The target is the transcription and mRNA export factor ENY2-1: MSKDSKMRATINQKLTEMGERERLKELLRAKLTECGWRDQLKALCKDVIKEKGLEHATVEDLVVEITPKGRVLVPDSVKRELLQRIRAFLAQHAT

The starting design is a 64-residue minibinder: MSPNSPSAVERYLLRLLIHTGMHMMFVDPAGRASFREALRELGASEAQVDRMSDETYERRKGPP

Structure prediction before any mutation:
Amino acid sequence: MSKDSKMRATINQKLTEMGERERLKELLRAKLTECGWRDQLKALCKDVIKEKGLEHATVEDLVVEITPKGRVLVPDSVKRELLQRIRAFLAQHAT
Amino acid sequence: MSPNSPSAVERYLLRLLIHTGMHMMFVDPAGRASFREALRELGASEAQVDRMSDETYERRKGPP
């Protein structure tokens, strides 16, 4: 296991313990709602359901198919803001 | 100078948070409402909407 993997685990634990993980999740949810990402997600869901068929599609199928596409749809401005928050958290808590 | 390229740890956390946040949008009321609306637009009955969106998703969000 690399030093990066141990560092990732430690930082992830700190994010959870300090409550920052939940704050960042709320920020992401708010920003995606503001930018119309939910409407784009709805369109993606319809595409997957059409492909699978109403009787065969499951929520798990939707998550698996939509996650990579939804990630591409996250605006760069939102990713940049999340990155700024991650950097601030690391500067304050990673020593 | 503009923000530097993210480090490996920063990329990992960003990707993890985006993935987790996207999944949470399925479990929260607005995300579920969007999914239910999509089903209706494809011609699903209210029984199909309820079955697909509520029961399957509730079971799905329980496991880690």
């Amino acid at each position: 296991m690399s030093k990066d993997s141990k560092m990732r685990a430690t930082i992830n634990q700190k994010l959870t313990e300090m409550g920052e993980r939940e704050r960042l999740k709320e920020l992401l949810r708010a920003k995606l709602t503001e930018c119309g990402w939910r409407d784009q997600l709805k369109a993606l869901c319809k595409d997957v359901i059409k492909e699978k068929g109403l009787e065969h599609a499951t929520v798990e199928d939707l998550v698996v198919e939509i996650t990579p596409k939804g990630r591409v749809l996250v605006p760069d401005s939102v990713k940049r803001e999340l990155l700024q928050r991650i950097r601030a958290f690391l500067a304050q808590h990673a020593t | 100078m503009s923000p530097n390229s993210p480090s490996a740890v920063e990329r990992y956390l960003l990707r993890l948070l985006i993935h987790t946040g996207m999944h949470m949008m399925f479990v929260d009321p607005a995300g579920r409402a969007s999914f239910r609306e999509a089903l209706r637009e494809l011609g699903a009955s209210e029984a199909q909407v309820d079955r697909m969106s509520d029961e399957t998703y509730e079971r799905r969000k329980g496991p880690p």

The site is a broad, mostly helical surface on which hydrophobic patches are bordered by lysines and arginines. The binder's first helix runs from target L83, I86 and R87 across to L32, W37 and L41. Its second helix lies against target K42, K46 and I49, and its third covers target V59. The structures are computed, and each mutation's effect is inferred from how the predicted interface is rated, so nothing here is measured.

Round 1 makes two mutations in the first helix of the starting design, Y12F and L16H. Binder Y12 rests against target R8, while L16 only grazes target N12 and R21. The pair scores about level with the start and is set aside. The phenylalanine still rests on R8 and the histidine just reaches R21, which suggests that the interface has changed very little.

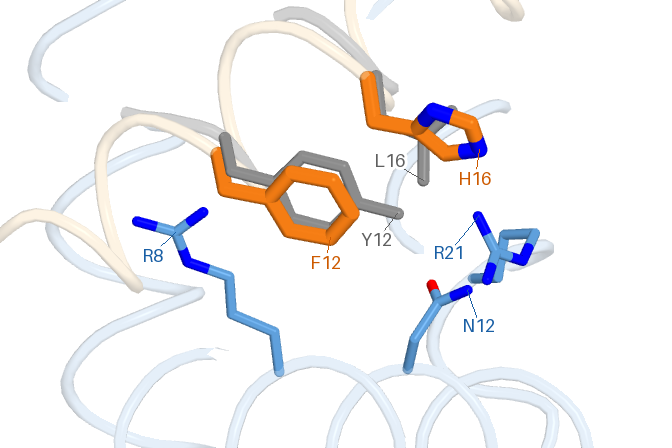
Y12F and L16H are shown with old side chains in gray, new ones in orange, and target R8, N12 and R21 in blue. Each close-up shows one of several predicted models, with close polar atoms joined by dashes; the discussion ignores those that don't recur across predictions.

Round 2 pairs N4D in the binder's N-terminal loop with R15K in its first helix. N4 has a backbone hydrogen bond with target R87, and R15 brushes target R71. There is no appreciable predicted change. D4 loses that bond and only skims target L83 and R87, K15 stays peripheral, and binder Y12 picks up a hydrogen bond to target N12. The new acid forms no salt bridge with R87, despite being nearby.

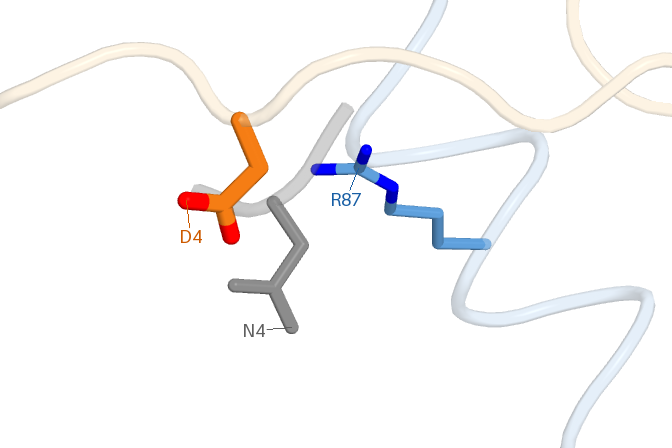
N4D is shown with target R87.

Round 3 tries N4Y alone, putting an aromatic ring at the position that bonds to target R87. This too scores alongside the start. The tyrosine makes only glancing contact with target L83 and R87, and the backbone bond is gone. Apparently the ring finds no surface to settle on.

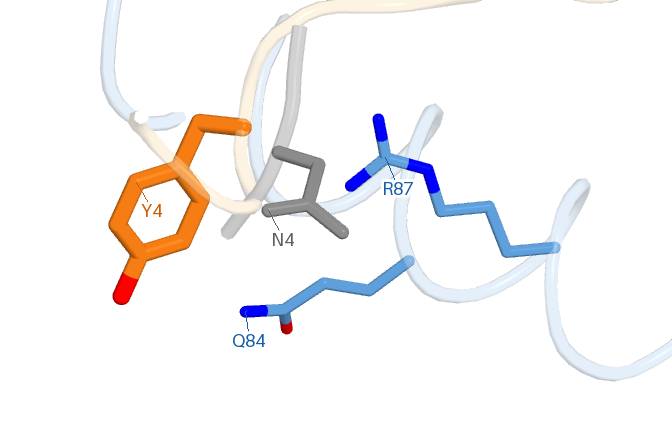
N4Y appears beside target Q84 and R87.

In round 4 the same asparagine next to target R87 becomes a glutamate, N4E. The result is neither a predicted gain nor a loss, and the start remains the current lead. This time the backbone hydrogen bond survives. Since variants with and without it fare alike, neither that bond nor the side chain at position 4 seems to matter much.

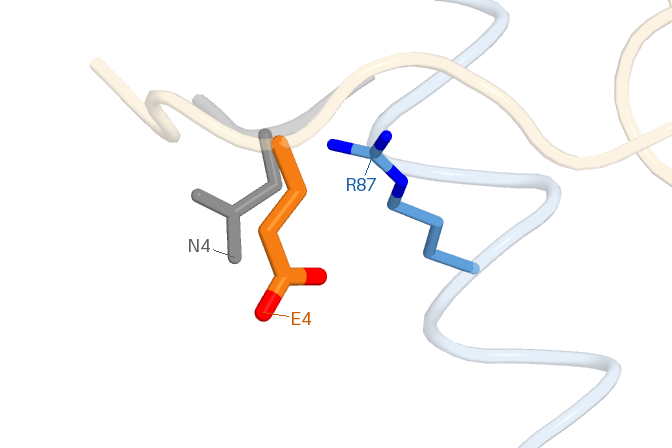
N4E is drawn with target R87.

Round 5 moves to the loop between the binder's second and third helices with G43L. The glycine lies just within reach of target L54. The variant scores below the current lead and is dropped. It cannot be placed reliably on the target, so there are no new contacts to interpret. Glycine often allows backbone angles that leucine adopts poorly, and a strained turn is one plausible cause.

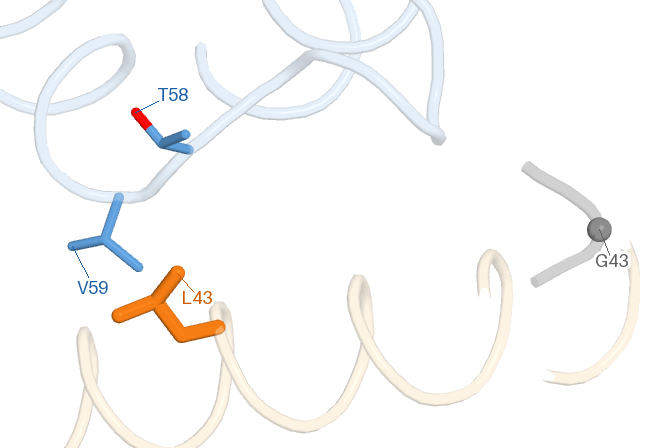
G43L is laid onto the earlier design's pose, with target T58 and V59 drawn.

Round 6 introduces T56M in the third helix, where the threonine sits against target V59. It brings a predicted gain, and M56 is carried forward. The methionine has the same partner, but a longer, nonpolar side chain probably covers this hydrophobic patch better, and it also suits a helix better than threonine does. Elsewhere, binder Y12 gains a hydrogen bond to target N12, while binder E37 loses its salt bridge to target K42.

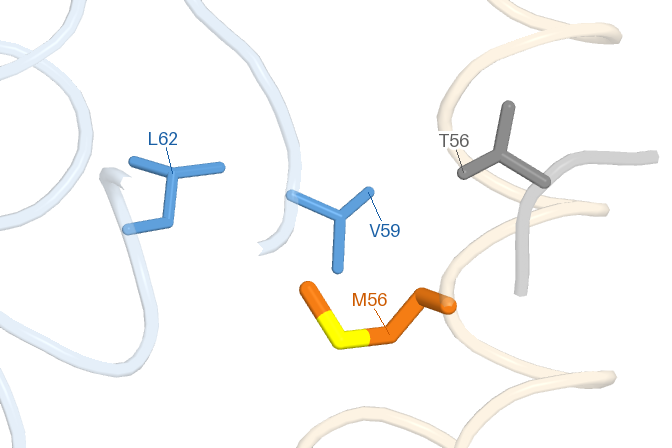
T56M is shown with target V59 and L62, the old binder laid onto the new pose.

Round 7 tests E10S in the first helix. The glutamate lies against target L83, I86 and R87 and forms a salt bridge with that arginine. The variant scores about the same as the current lead and is not kept. Serine barely reaches these residues, but binder L14 now meets target L83, and binder L17 meets target K25 and L82. That rearranged packing may offset the missing salt bridge.

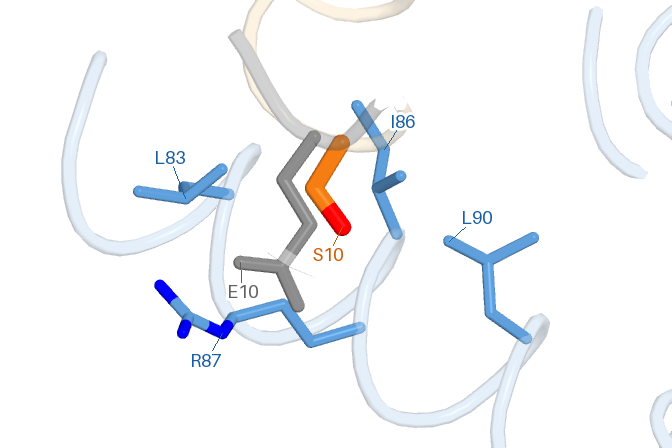
E10S is shown among target L83, I86, R87 and L90.

In round 8, A30Y enlarges a second-helix alanine that only grazes target R38. The prediction hardly moves, so the alanine stays. The tyrosine does lie against R38, but covering a flexible arginine, probably at the rim of the site, seems to add little.

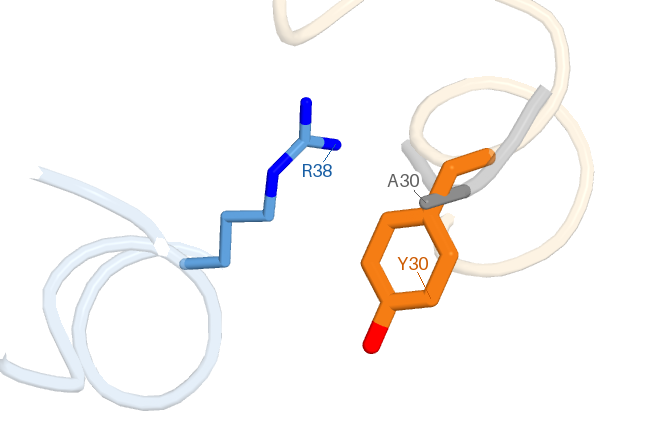
A30Y appears with target R38.

Round 9 replaces the binder's methionine over target V59 with tryptophan, M56W. The two score about equally, and M56 remains. The indole reaches target V63 as well as V59. Taken with the threonine comparison, this suggests that position 56 benefits from a sizeable hydrophobic side chain and that methionine is already large enough.

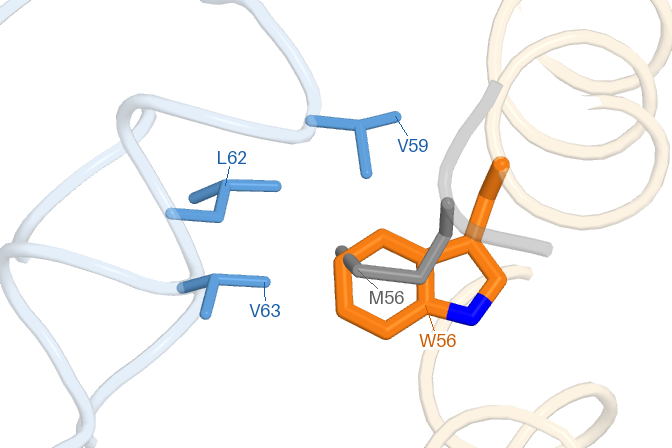
M56W is drawn with target V59, L62 and V63.

Round 10 makes E10D, removing one methylene from the glutamate that contacts target L83 and I86 and pairs with R87. The predicted gain is large, and this becomes the current lead. Aspartate keeps the salt bridge and the contact with L83, and the binder shifts on the target. Binder V9 moves from target M7 to I86, binder A8 takes over M7, and binder R11 meets target D4. A shorter acid may draw the helix into a better position while holding R87. That would also fit serine, which is short but uncharged and gives no such gain.

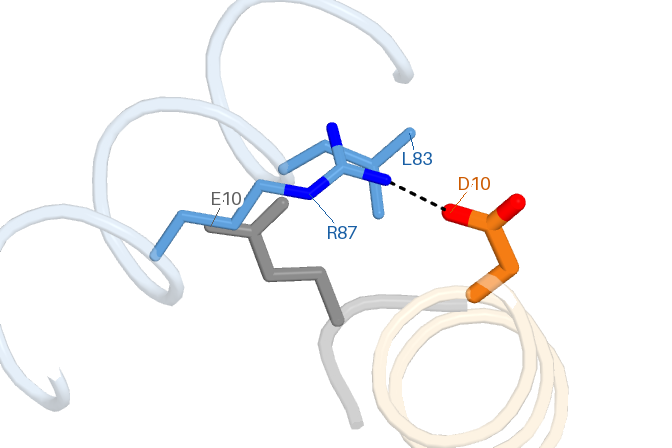
E10D is shown with target L83 and R87, the old binder laid onto the new pose.

Round 11 brings M22V, toward the far end of the first helix, where the methionine reaches target L41, I66 and T67. The result is a predicted loss, so M22 is retained. Valine makes no consistent contact with the target, and binder F35 also comes away from target C45. Although valine is hydrophobic, it is probably too short to reach this patch.

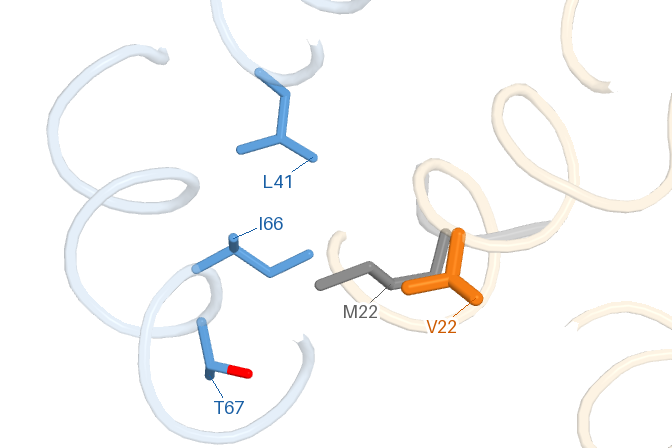
M22V is shown with target L41, I66 and T67.

Round 12 returns to the binder alanine at the edge of target R38, this time with A30E. It scores level with the current lead and is left behind. The glutamate forms a salt bridge with R38, but an exposed ion pair may barely repay the cost of shedding water. Neither a ring nor a complementary charge improves on alanine here.

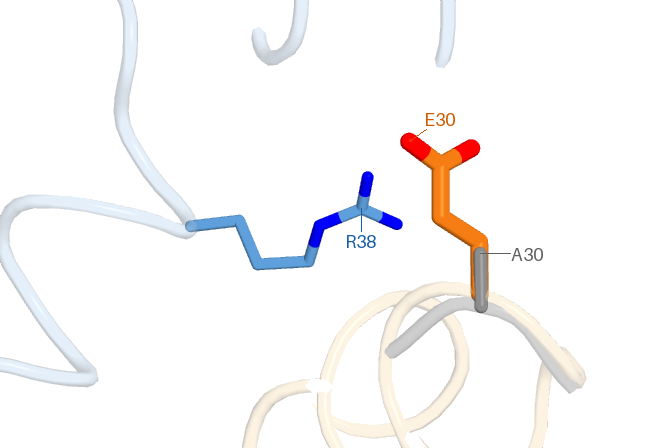
A30E is drawn beside target R38.

Round 13 combines L13S and H23Q in the first helix. Binder L13 nestles among target K79, L82, L83 and I86, whereas H23 only brushes target R29. Together they score above the current lead, and both are carried forward. The serine touches just L83, and the glutamine makes a hydrogen bond to target K25. Binder Y12, L17 and T20 gain contacts with target I86, L32 and K25, respectively. Removing bulk may let the shifted helix settle, or the new hydrogen bond may help, but the two mutations are not tested separately.

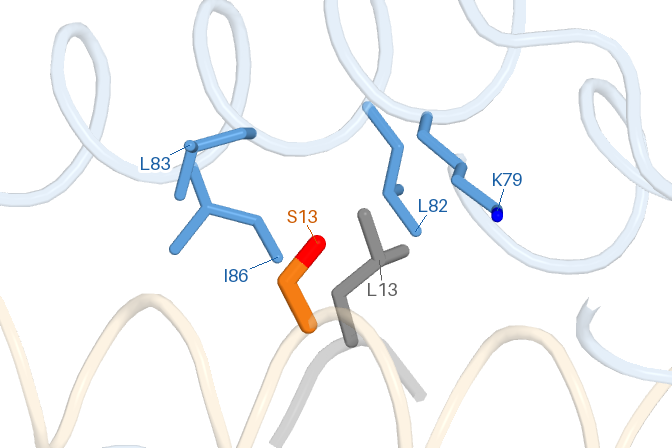
L13S is shown with target K79, L82, L83 and I86.

Round 14 changes two neighboring first-helix residues, M24K and M25Q. Binder M24 lies on target R29 and L32 and has a backbone hydrogen bond with R38, while binder M25 lies on target R38, L41 and K42. This variant scores far below the current lead and is discarded. The new lysine sits close to the like charge of target K25, and the pose shifts. The glutamine contacts target W37 and L41 and hydrogen bonds to R38. Charge repulsion and a polar amide on a greasy surface could both contribute, though their shares cannot be separated.

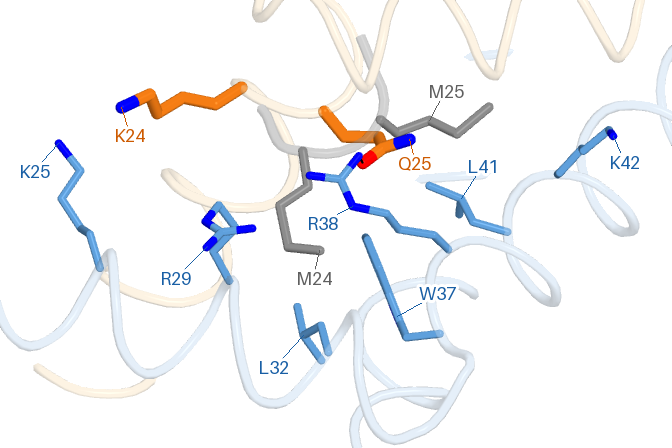
M24K and M25Q appear with target K25, R29, L32, W37, R38, L41 and K42.

In round 15, L14D puts an acid in place of a first-helix leucine that leans on target R71. The prediction is essentially unchanged, and leucine stays. Aspartate keeps the contact and adds a salt bridge with R71, while binder M22 loses touch with target L41. Arginine offers both an aliphatic stem and a charged tip, which may be why either partner serves.

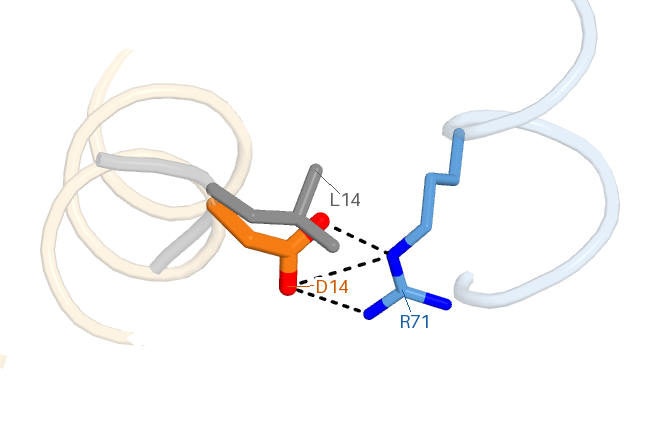
L14D is shown next to target R71.

Round 16 makes R60Y in the third helix, where the arginine only skims target V63 and T67. A predicted gain follows, and the mutation is kept. The tyrosine touches those residues just as lightly, so its own contacts do not explain the result. Neighboring binder R59 moves from target V59 to V63. That adjustment might help, as might removing a positive charge near a basic site.

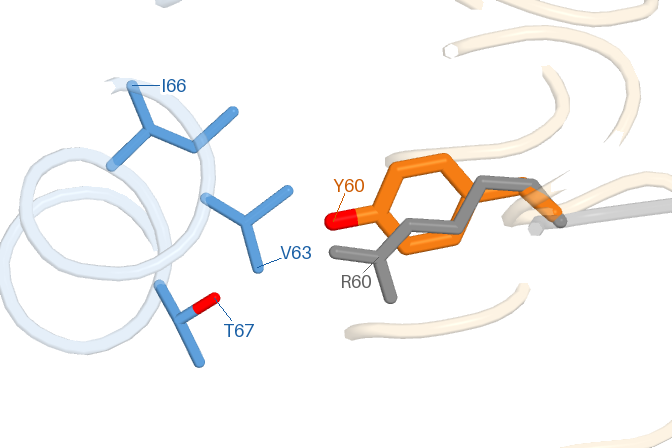
R60Y is drawn with target V63, I66 and T67.

The best design of the series carries E10D, L13S, H23Q, T56M and R60Y. It scores far above the start, and its interface is predicted with confidence.

Its sequence is: MSPNSPSAVDRYSLRLLIHTGMQMMFVDPAGRASFREALRELGASEAQVDRMSDEMYERYKGPP

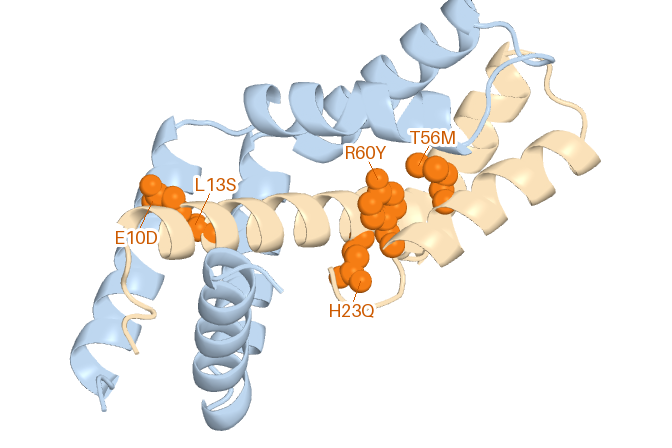
The whole final complex has the target in pale blue, the binder in pale orange, and side chains that differ from the start as orange spheres.

Against this target, the predictions favor a hydrophobic middle with acids placed toward the basic border. Binder M22, M24, M25 and F26 cover the surface around target L32, L41 and I66, and long nonpolar side chains do best at those that were varied. Binder Y12, L16 and L17 extend the packing along the first helix, and F35 and L42 continue it along the second, though their individual worth is untested. Position 56 is best served by a large hydrophobe over target V59, either methionine or tryptophan. At position 10 the preference is for the short acid, aspartate, paired with target R87. Serine at 13 with glutamine at 23 is favored as a combination, and tyrosine is favored over arginine at 60.

The predictions argue against shortening binder M22 to valine, putting lysine and glutamine together at 24 and 25, or replacing the loop glycine at 43 with leucine. Binder positions 4, 14 and 30 tolerate the substitutions tried, and new salt bridges to target R38 or R71 bring no predicted gain. How the helices sit on the hydrophobic surface appears to matter more than extra contacts around its edge.